Fitting a nanobody to a strand and helix of a DUF1857 protein

The edge of a beta strand offers backbone hydrogen bonds, while a neighboring helix can present hydrophobic and charged side chains close together. A binder that spans both has to satisfy the backbone and cover the hydrophobic surface without burying polar groups that lack partners. This was the problem posed to a nanobody by a DUF1857 domain-containing protein from Betaproteobacteria.

Target sequence: MQFEHLIRISPADSSQAPALTRQQLWQGLVLRAELPMRFDENITSARIVAREGSVWQREIAFGTLIVHERIELEVEQEVRYHAQATELHPGGSRIMRIEEPEPGVLFVRFIYDMSALTANASEAELARLLPYVKSAYQQADMDTAERIIELIVTGQLTAQ

Starting nanobody: QVQLQESGGGLVQAGGSLRLSCAASGRTSNIYSMGWFRQAPGKEREFVATVRRKTGNPVYADFVKGRFTLSRDNAKNMVYLQMNSLKPEDTAVYYCGALSSDRSTKGNEITIYWGQGTQVTVSS

Computed backbone of the complex, before any changes:
Amino acid sequence: MQFEHLIRISPADSSQAPALTRQQLWQGLVLRAELPMRFDENITSARIVAREGSVWQREIAFGTLIVHERIELEVEQEVRYHAQATELHPGGSRIMRIEEPEPGVLFVRFIYDMSALTANASEAELARLLPYVKSAYQQADMDTAERIIELIVTGQLTAQ
Amino acid sequence: QVQLQESGGGLVQAGGSLRLSCAASGRTSNIYSMGWFRQAPGKEREFVATVRRKTGNPVYADFVKGRFTLSRDNAKNMVYLQMNSLKPEDTAVYYCGALSSDRSTKGNEITIYWGQGTQVTVSS
């Protein structure tokens, strides 16, 4: 199961207020990777267990479920997450990408590959499930983007 | 589209109080959060206080230190900033800001709306 969402970030009137920048949006995505519990209340804990240049190893908890992830950071472009499969967790990948087709016109694209999670489902089951899964992730992506913008405008991107 | 109207600014002596009001109109159902920002002459606009529409307590900038209280009236789409123990360094134009999100046939969008601002002047 593979899908994506695109979210535009826009000011209502650029003449009245400071423009949001690619750099600020990048800082928000990095904060999401480092401290995900500030964005998703289902995450009970997270820590970066290793940093190797632009590649991080992250341990993240959803209650008793532990997920280990390899995170690749491309500065001011995208963050790629690769969740490792275990006997209890099938893994998967996602990308949060900044797109700026024209100066000051900013988007975030969320790209998901959940093929491992749905490997045992029939084609009919996948067709029935896809709208529900896609809609749930659309809401989660909007919540993430809203939270990043909130942190930018309140000056809290670097808060501990 | 959302429009924001501030009121309640004015001139006050140091140690005094003011209450700012902001009314949102238009497509207010999409508002995620509302709050206050300020801009002193020669400085960048800085955050003062914000509150989410649906949940949570207000969040304040560190310089507030309990002197200001943000409250909301969701039924009227209003937020209020009660400013006490005012200092000359609080002198600024205070702006209401709203973060709004929309899911439409044109796609998903997040928009930041600003009011025109209200002047607060604190004299010594």
């Amino acid at each position: 199961m593979q899908f994506e969402h695109l979210i535009r970030i826009s000011p209502a009137d650029s003449s009245q207020a400071p423009a949001l920048t690619r750099q600020q949006l990048w800082q928000g995505l990095v904060l999401r990777a480092e401290l995900p519990m500030r964005f998703d209340e289902n995450i009970t804990s997270a820590r970066i267990v290793a940093r190797e240049g632009s590649v991080w190893q992250r341990e993240i908890a959803f209650g008793t479920l532990i997920v280990h992830e390899r995170i690749e950071l491309e500065v001011e472009q995208e963050v790629r997450y690769h969740a490792q499969a275990t006997e209890l967790h099938p893994g998967g990948s996602r990308i949060m990408r900044i797109e700026e087709p024209e100066p000051g016109v900013l988007f975030v694209r969320f790209i998901y590959d959940m093929s491992a999670l749905t490997a045992n489902a029939s084609e009919a089951e996948l067709a029935r499930l896809l709208p529900y899964v896609k809609s749930a992730y659309q809401q989660a992506d909007m919540d993430t983007a809203e939270r990043i913008i909130e942190l930018i405008v309140t000056g809290q991107l670097t808060a501990q | 589209q959302v429009q924001l109207q501030e009121s309640g600014g004015g001139l006050v002596q140091a140690g005094g109080s003011l209450r700012l009001s902001c009314a949102a109109s238009g497509r207010t159902s999409n508002i995620y959060s509302m709050g206050w920002f300020r801009q002193a002459p020669g400085k960048e606009r800085e955050f003062v206080a914000t509150v989410r529409r649906k949940t949570g307590n207000p969040v304040y900038a560190d310089f507030v230190k309990g002197r200001f209280t943000l409250s909301r009236d969701n039924a009227k789409n209003m937020v209020y900033l009660q400013m006490n123990s005012l200092k000359p360094e609080d002198t600024a134009v205070y702006y209401c800001g709203a973060l709004s999100s929309d899911r439409s046939t044109k796609g998903n969008e997040i928009t930041i709306y600003w009011g025109q601002g209200t002047q607060v002047t604190v004299s010594s």

All structures and effects described here were model predictions, with no experimental test. Residues were numbered sequentially along each chain, without an antibody numbering scheme.

In the starting model, binder residues 108 to 112 of CDR3 ran along the target's strand and adjoining loop, from L6 to A12. Other CDR3 residues, with help from CDR1, CDR2 and the framework, met the target helix between Q138 and T154. Each trial made one mutation in the working design, meaning the best binder so far.

Trial 1 made I110->V in CDR3. The isoleucine lay against target I7, A145 and E146, and its backbone hydrogen-bonded to target R8 and S10. Against the working design, the mutation likely tied on predicted binding, and it was not kept. Valine preserved the backbone bonds but touched only E146 of those three neighbors. Its similar branched, hydrophobic shape may have made the missing methyl group tolerable.

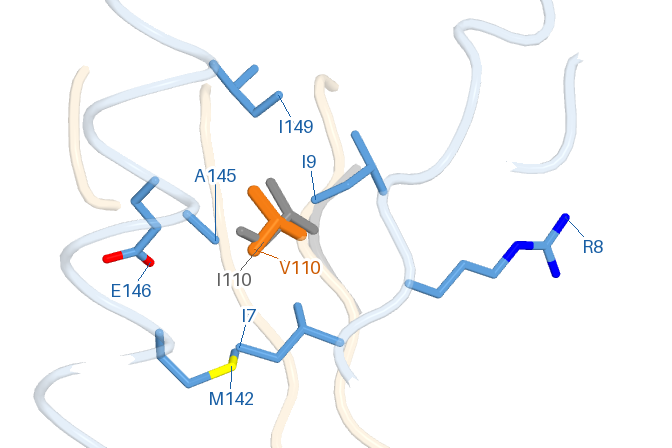
I110->V near target I7, A145 and E146, with the old side chain in gray, the new one in orange and target residues in blue. Only one of the repeated predictions is pictured each time, with dashes for its possible hydrogen bonds; the text counts only contacts that most of the models share.

Trial 2 made N108->W in CDR3. The asparagine touched target I7 and M142 and hydrogen-bonded to target Q138 and the backbones of L6 and R8. The variant's predicted interaction lost strength. No reliable bound structure emerged, so the cause was uncertain, but an indole ring may have been too bulky for this spot between strand and helix.

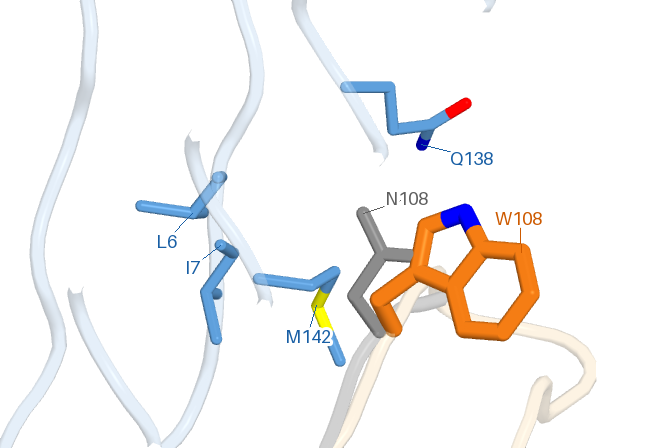
N108->W with target L6, I7, Q138 and M142.

Trial 3 made R103->N, changing a CDR3 arginine that rested on target Q139 and hydrogen-bonded to it. Computationally, the variant bound less well than the working design. Asparagine made no consistent contact with the target. Although its amide could form hydrogen bonds, it was probably too short to reach Q139.

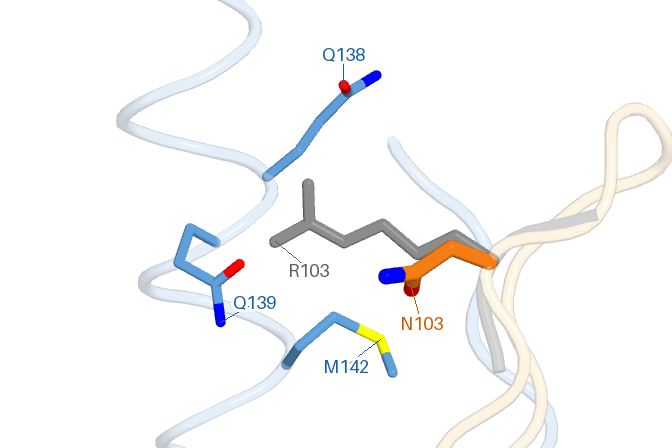
R103->N with target Q138, Q139 and M142.

Trial 4 made I110->T, at the isoleucine that bridged target I7 and the helix at A145 and E146. The mutation was predicted to reduce affinity. Threonine kept the backbone bonds and touched target A145, E146 and I149, but not I7. Since the similarly shaped valine had been tolerated, the likely cost was a hydroxyl group in largely hydrophobic surroundings.

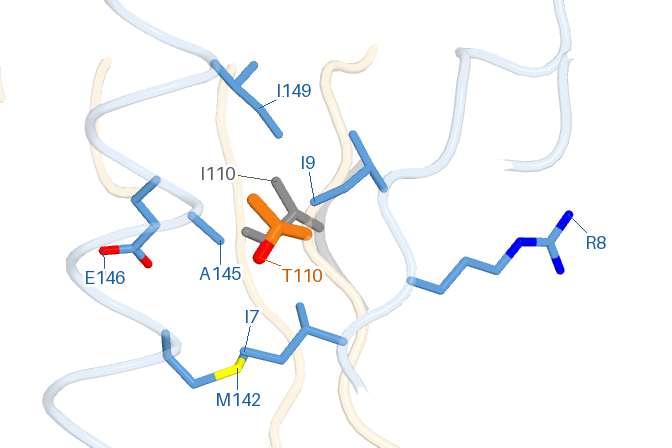
I110->T with target I7, A145, E146 and I149.

Trial 5 made E109->D in CDR3. The glutamate lay along target R8, formed a salt bridge with it and hydrogen-bonded to target S10. The mutation likely lost on predicted binding, and the model could not place the binder with confidence. Aspartate had the same charge with one less methylene, which suggested that the reach of the carboxylate mattered.

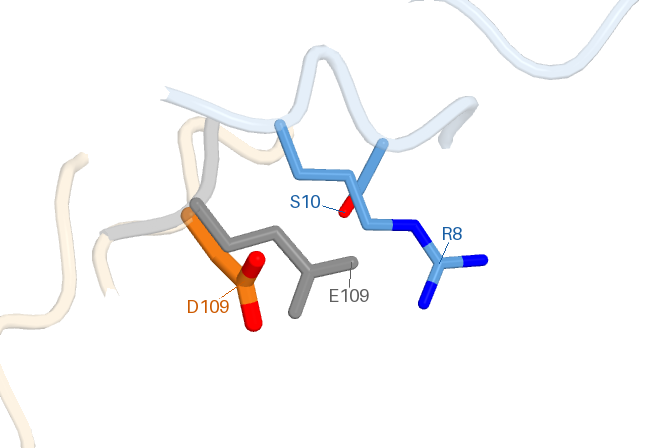
E109->D with target R8 and S10.

Trial 6 made R103->Y, again replacing the arginine bonded to target Q139. The modelled interaction kept about the same strength, and the working design stayed unchanged. Tyrosine also hydrogen-bonded to Q139 and lay against target M142. A long side chain with a polar tip could apparently stand in for arginine, even without a positive charge.

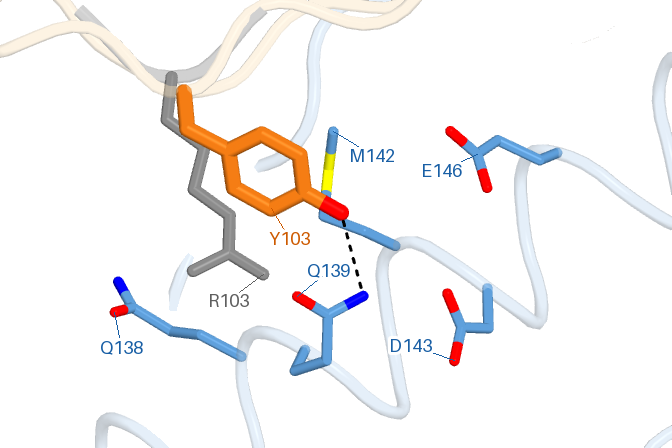
R103->Y with target Q138, Q139 and M142.

Trial 7 made L99->T in CDR3, where leucine covered target E146, I149 and E150 on the helix. Computationally, this binder compared unfavorably with the working design. Threonine only grazed I149. Being shorter and more polar, it probably left exposed the hydrocarbon surface of the isoleucine and the two glutamate stems.

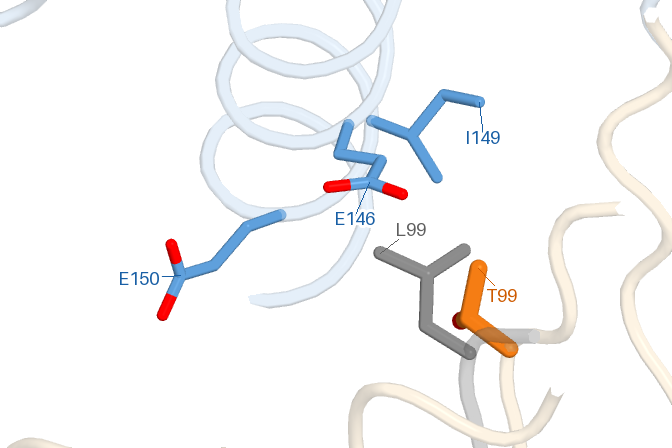
L99->T with target E146, I149 and E150.

Trial 8 made R103->D, exchanging the arginine beside target Q139 for an acid. The prediction classed this mutation as affinity-reducing. The binder's position was too uncertain for contacts to be read. Aspartate shared the short reach of asparagine, and its charge may also have been unwelcome near a helix carrying target E146.

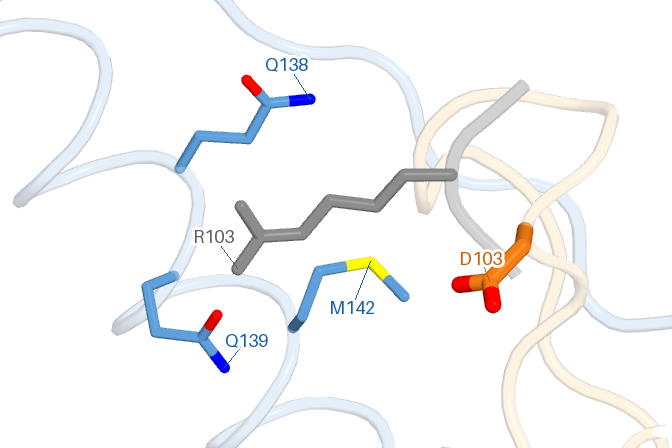
R103->D with target Q138, Q139 and M142.

Trial 9 made N108->D, at the asparagine that touched target I7 and M142 and bonded to target L6, R8 and Q138. The mutation likely won on predicted binding by a wide margin, and it entered the working design. Aspartate kept the R8 backbone bond and the M142 contact, gave up the others, and now lay against target H5 and hydrogen-bonded to it. Binder R103 also gained a bond to target Q138. A compact carboxylate probably suited the histidine, particularly if the ring carried some positive charge.

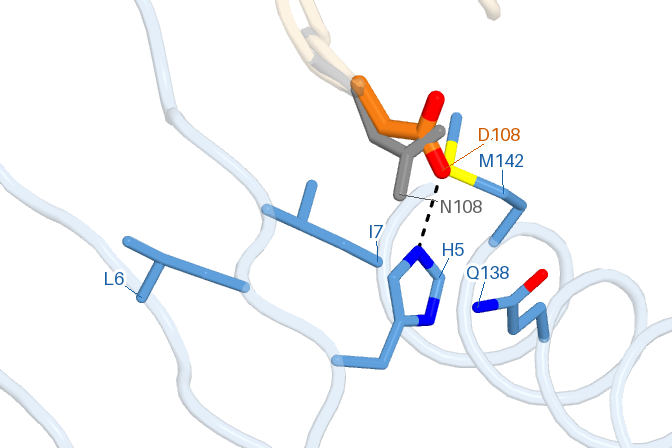
N108->D with target H5, L6, I7, Q138 and M142.

Trial 10 made I112->V in CDR3, where isoleucine touched target L20 and I149. The predicted interaction gained strength, and the mutation was kept. Valine gave up both contacts and made a backbone hydrogen bond with target A12, while binder I110 reached target I149 and framework W114 reached target P18. The smaller side chain may have let its neighbors settle closer.

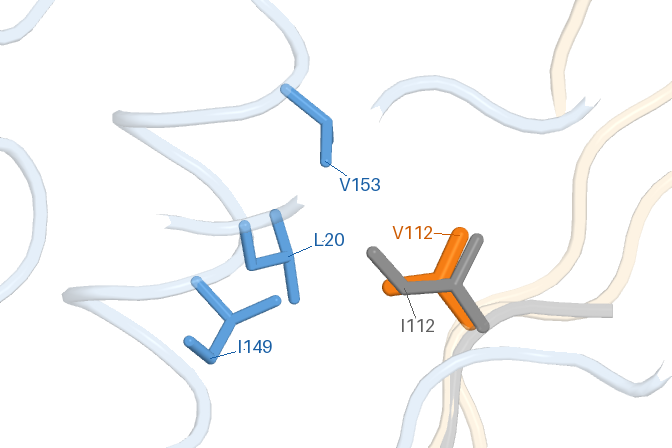
I112->V with target L20, I149 and V153.

Trial 11 made R52->K in CDR2. The arginine formed a salt bridge with target E150 but also sat near the like charge of target R147. Computationally, the variant bound comparably to the working design, which retained arginine. Lysine made only marginal contact with E150 and was no longer close to R147. The lost attraction and the relieved repulsion may have roughly canceled.

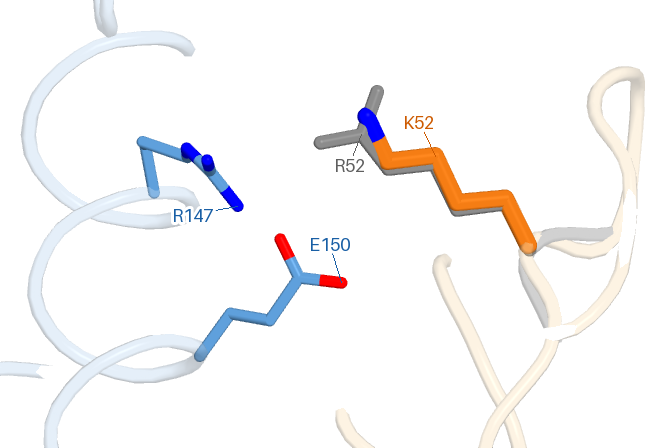
R52->K with target R147 and E150.

Trial 12 made G107->V, at a CDR3 glycine with no persistent target contact. The mutation was predicted to enhance affinity and was carried forward. Valine rested against target L6. Elsewhere, binder Y32 gained a hydrogen bond to the backbone of target E146, and binder L99 reached target V153. The gain plausibly came from the new hydrophobic contact, perhaps helped by a less flexible loop.

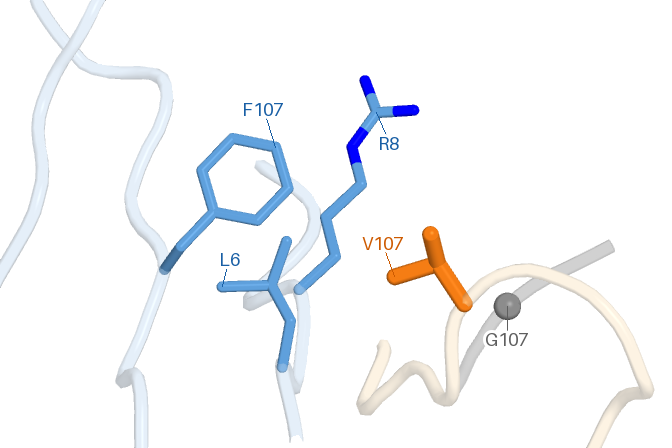
G107->V with target L6, R8 and F107.

Trial 13 made I110->L. By then the isoleucine was surrounded by target I7, I9, A145, E146 and I149, with its backbone still paired to target R8 and S10. The mutation likely lost heavily on predicted binding. Leucine kept all these contacts and added target M142, so its own contacts did not explain the result. However, binder L99 lost target E150 and V153, and binder Y32 lost its hydrogen bond. Leucine branches farther from the backbone than isoleucine or valine, and that shape may have shifted the binder on the helix.

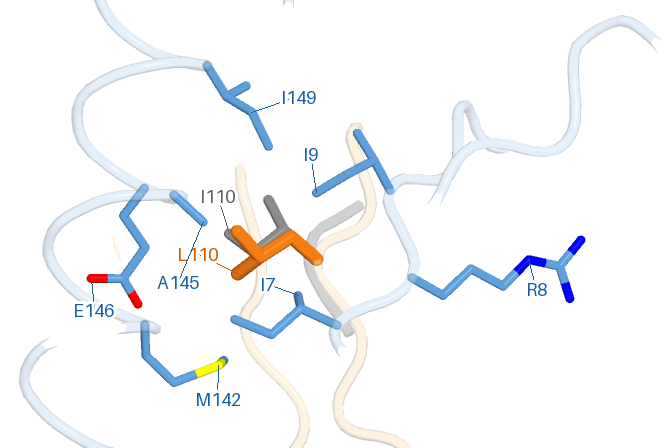
I110->L with target I7, I9, M142, A145, E146 and I149.

Trial 14 made V107->E, replacing the valine that lay against target L6. The variant's modelled interaction lost strength. Glutamate left L6 and formed a salt bridge with target R8, and the Y32 and L99 contacts that had arrived with valine disappeared. An ion pair at the surface, competing with water, was probably worth less than the hydrophobic contact it replaced.

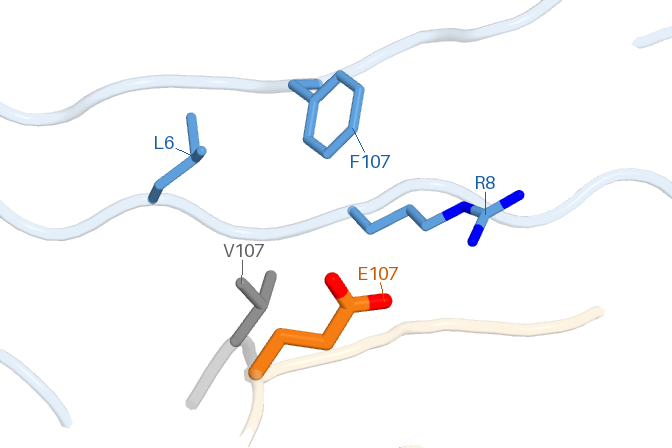
V107->E with target L6, R8 and F107.

Trial 15 made E109->Y. In the working design, the glutamate touched target R8 and S10 and hydrogen-bonded to S10. Computationally, the variant bound far less well. Tyrosine lay against R8 but lost S10, and binder R103 lost its bond to target Q139. Together with the aspartate result, this suggested that the position needed both the acidic group and the length of glutamate.

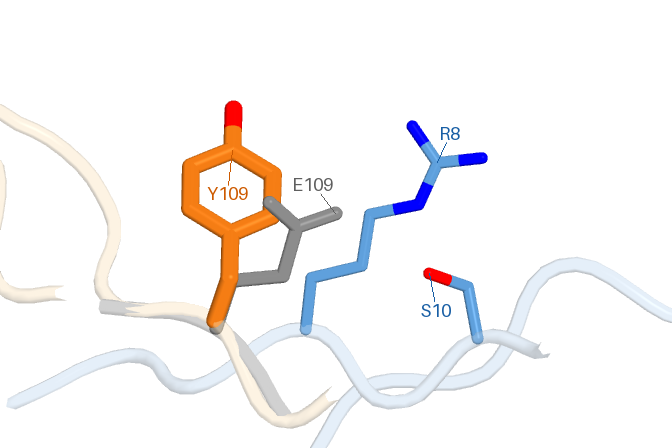
E109->Y with target R8 and S10.

Trial 16 made R103->H. The arginine now hydrogen-bonded to target Q138 and Q139 and lay against target Q138 and M142. The mutation was predicted to reduce affinity sharply. Histidine kept only the M142 contact. Like asparagine, it was probably too short to bond to the glutamine that both arginine and tyrosine had reached.

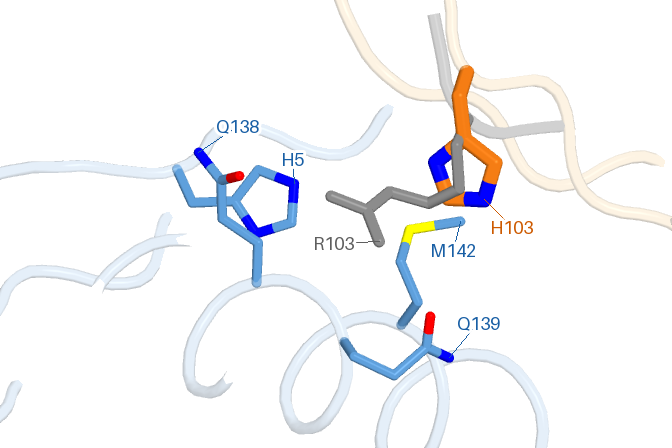
R103->H with target Q138, Q139 and M142.

The best design overall combined N108->D, I112->V and G107->V. It was predicted to bind far better than the starting nanobody, and its interface was modelled with confidence.

Final nanobody: QVQLQESGGGLVQAGGSLRLSCAASGRTSNIYSMGWFRQAPGKEREFVATVRRKTGNPVYADFVKGRFTLSRDNAKNMVYLQMNSLKPEDTAVYYCGALSSDRSTKVDEITVYWGQGTQVTVSS

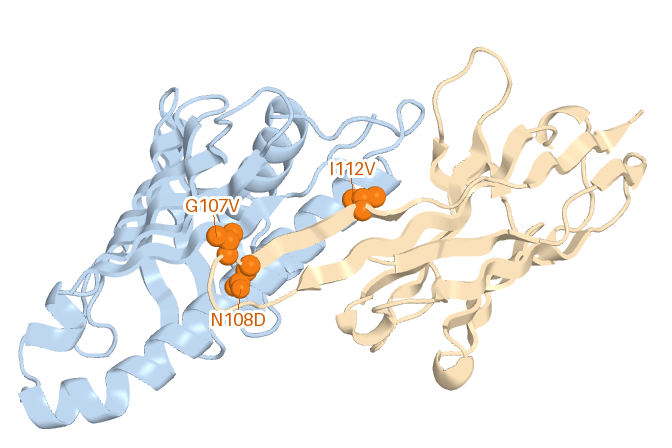
The final complex, with the target in pale blue, the binder in pale orange and the side chains that differ from the start as orange spheres.

For this target, the predictions favored a CDR3 paired with the backbone at target R8 and S10, with a distinct kind of side chain at each position. These were a small hydrophobic valine at binder 107 against target L6, aspartate at 108 beside target H5, and glutamate at 109 by target R8 and S10. Binder 110, between strand and helix, was best served by a hydrophobic, beta-branched residue, isoleucine or, in the starting design, valine. At 112 the smaller valine was preferred, although it held no steady contact in the final model.

Along the helix, the predictions favored leucine at binder 99 over target I149, E150 and V153, and a long hydrogen-bonding side chain at 103, with tyrosine matching arginine in the starting design. Arginine and lysine served about equally at 52. Binder Y32, S101 and the framework contacts supported the interface but were never varied. The modelled changes to avoid were glutamate at 107, tryptophan at 108, aspartate or tyrosine at 109, threonine or leucine at 110, threonine at 99, and shorter side chains at 103.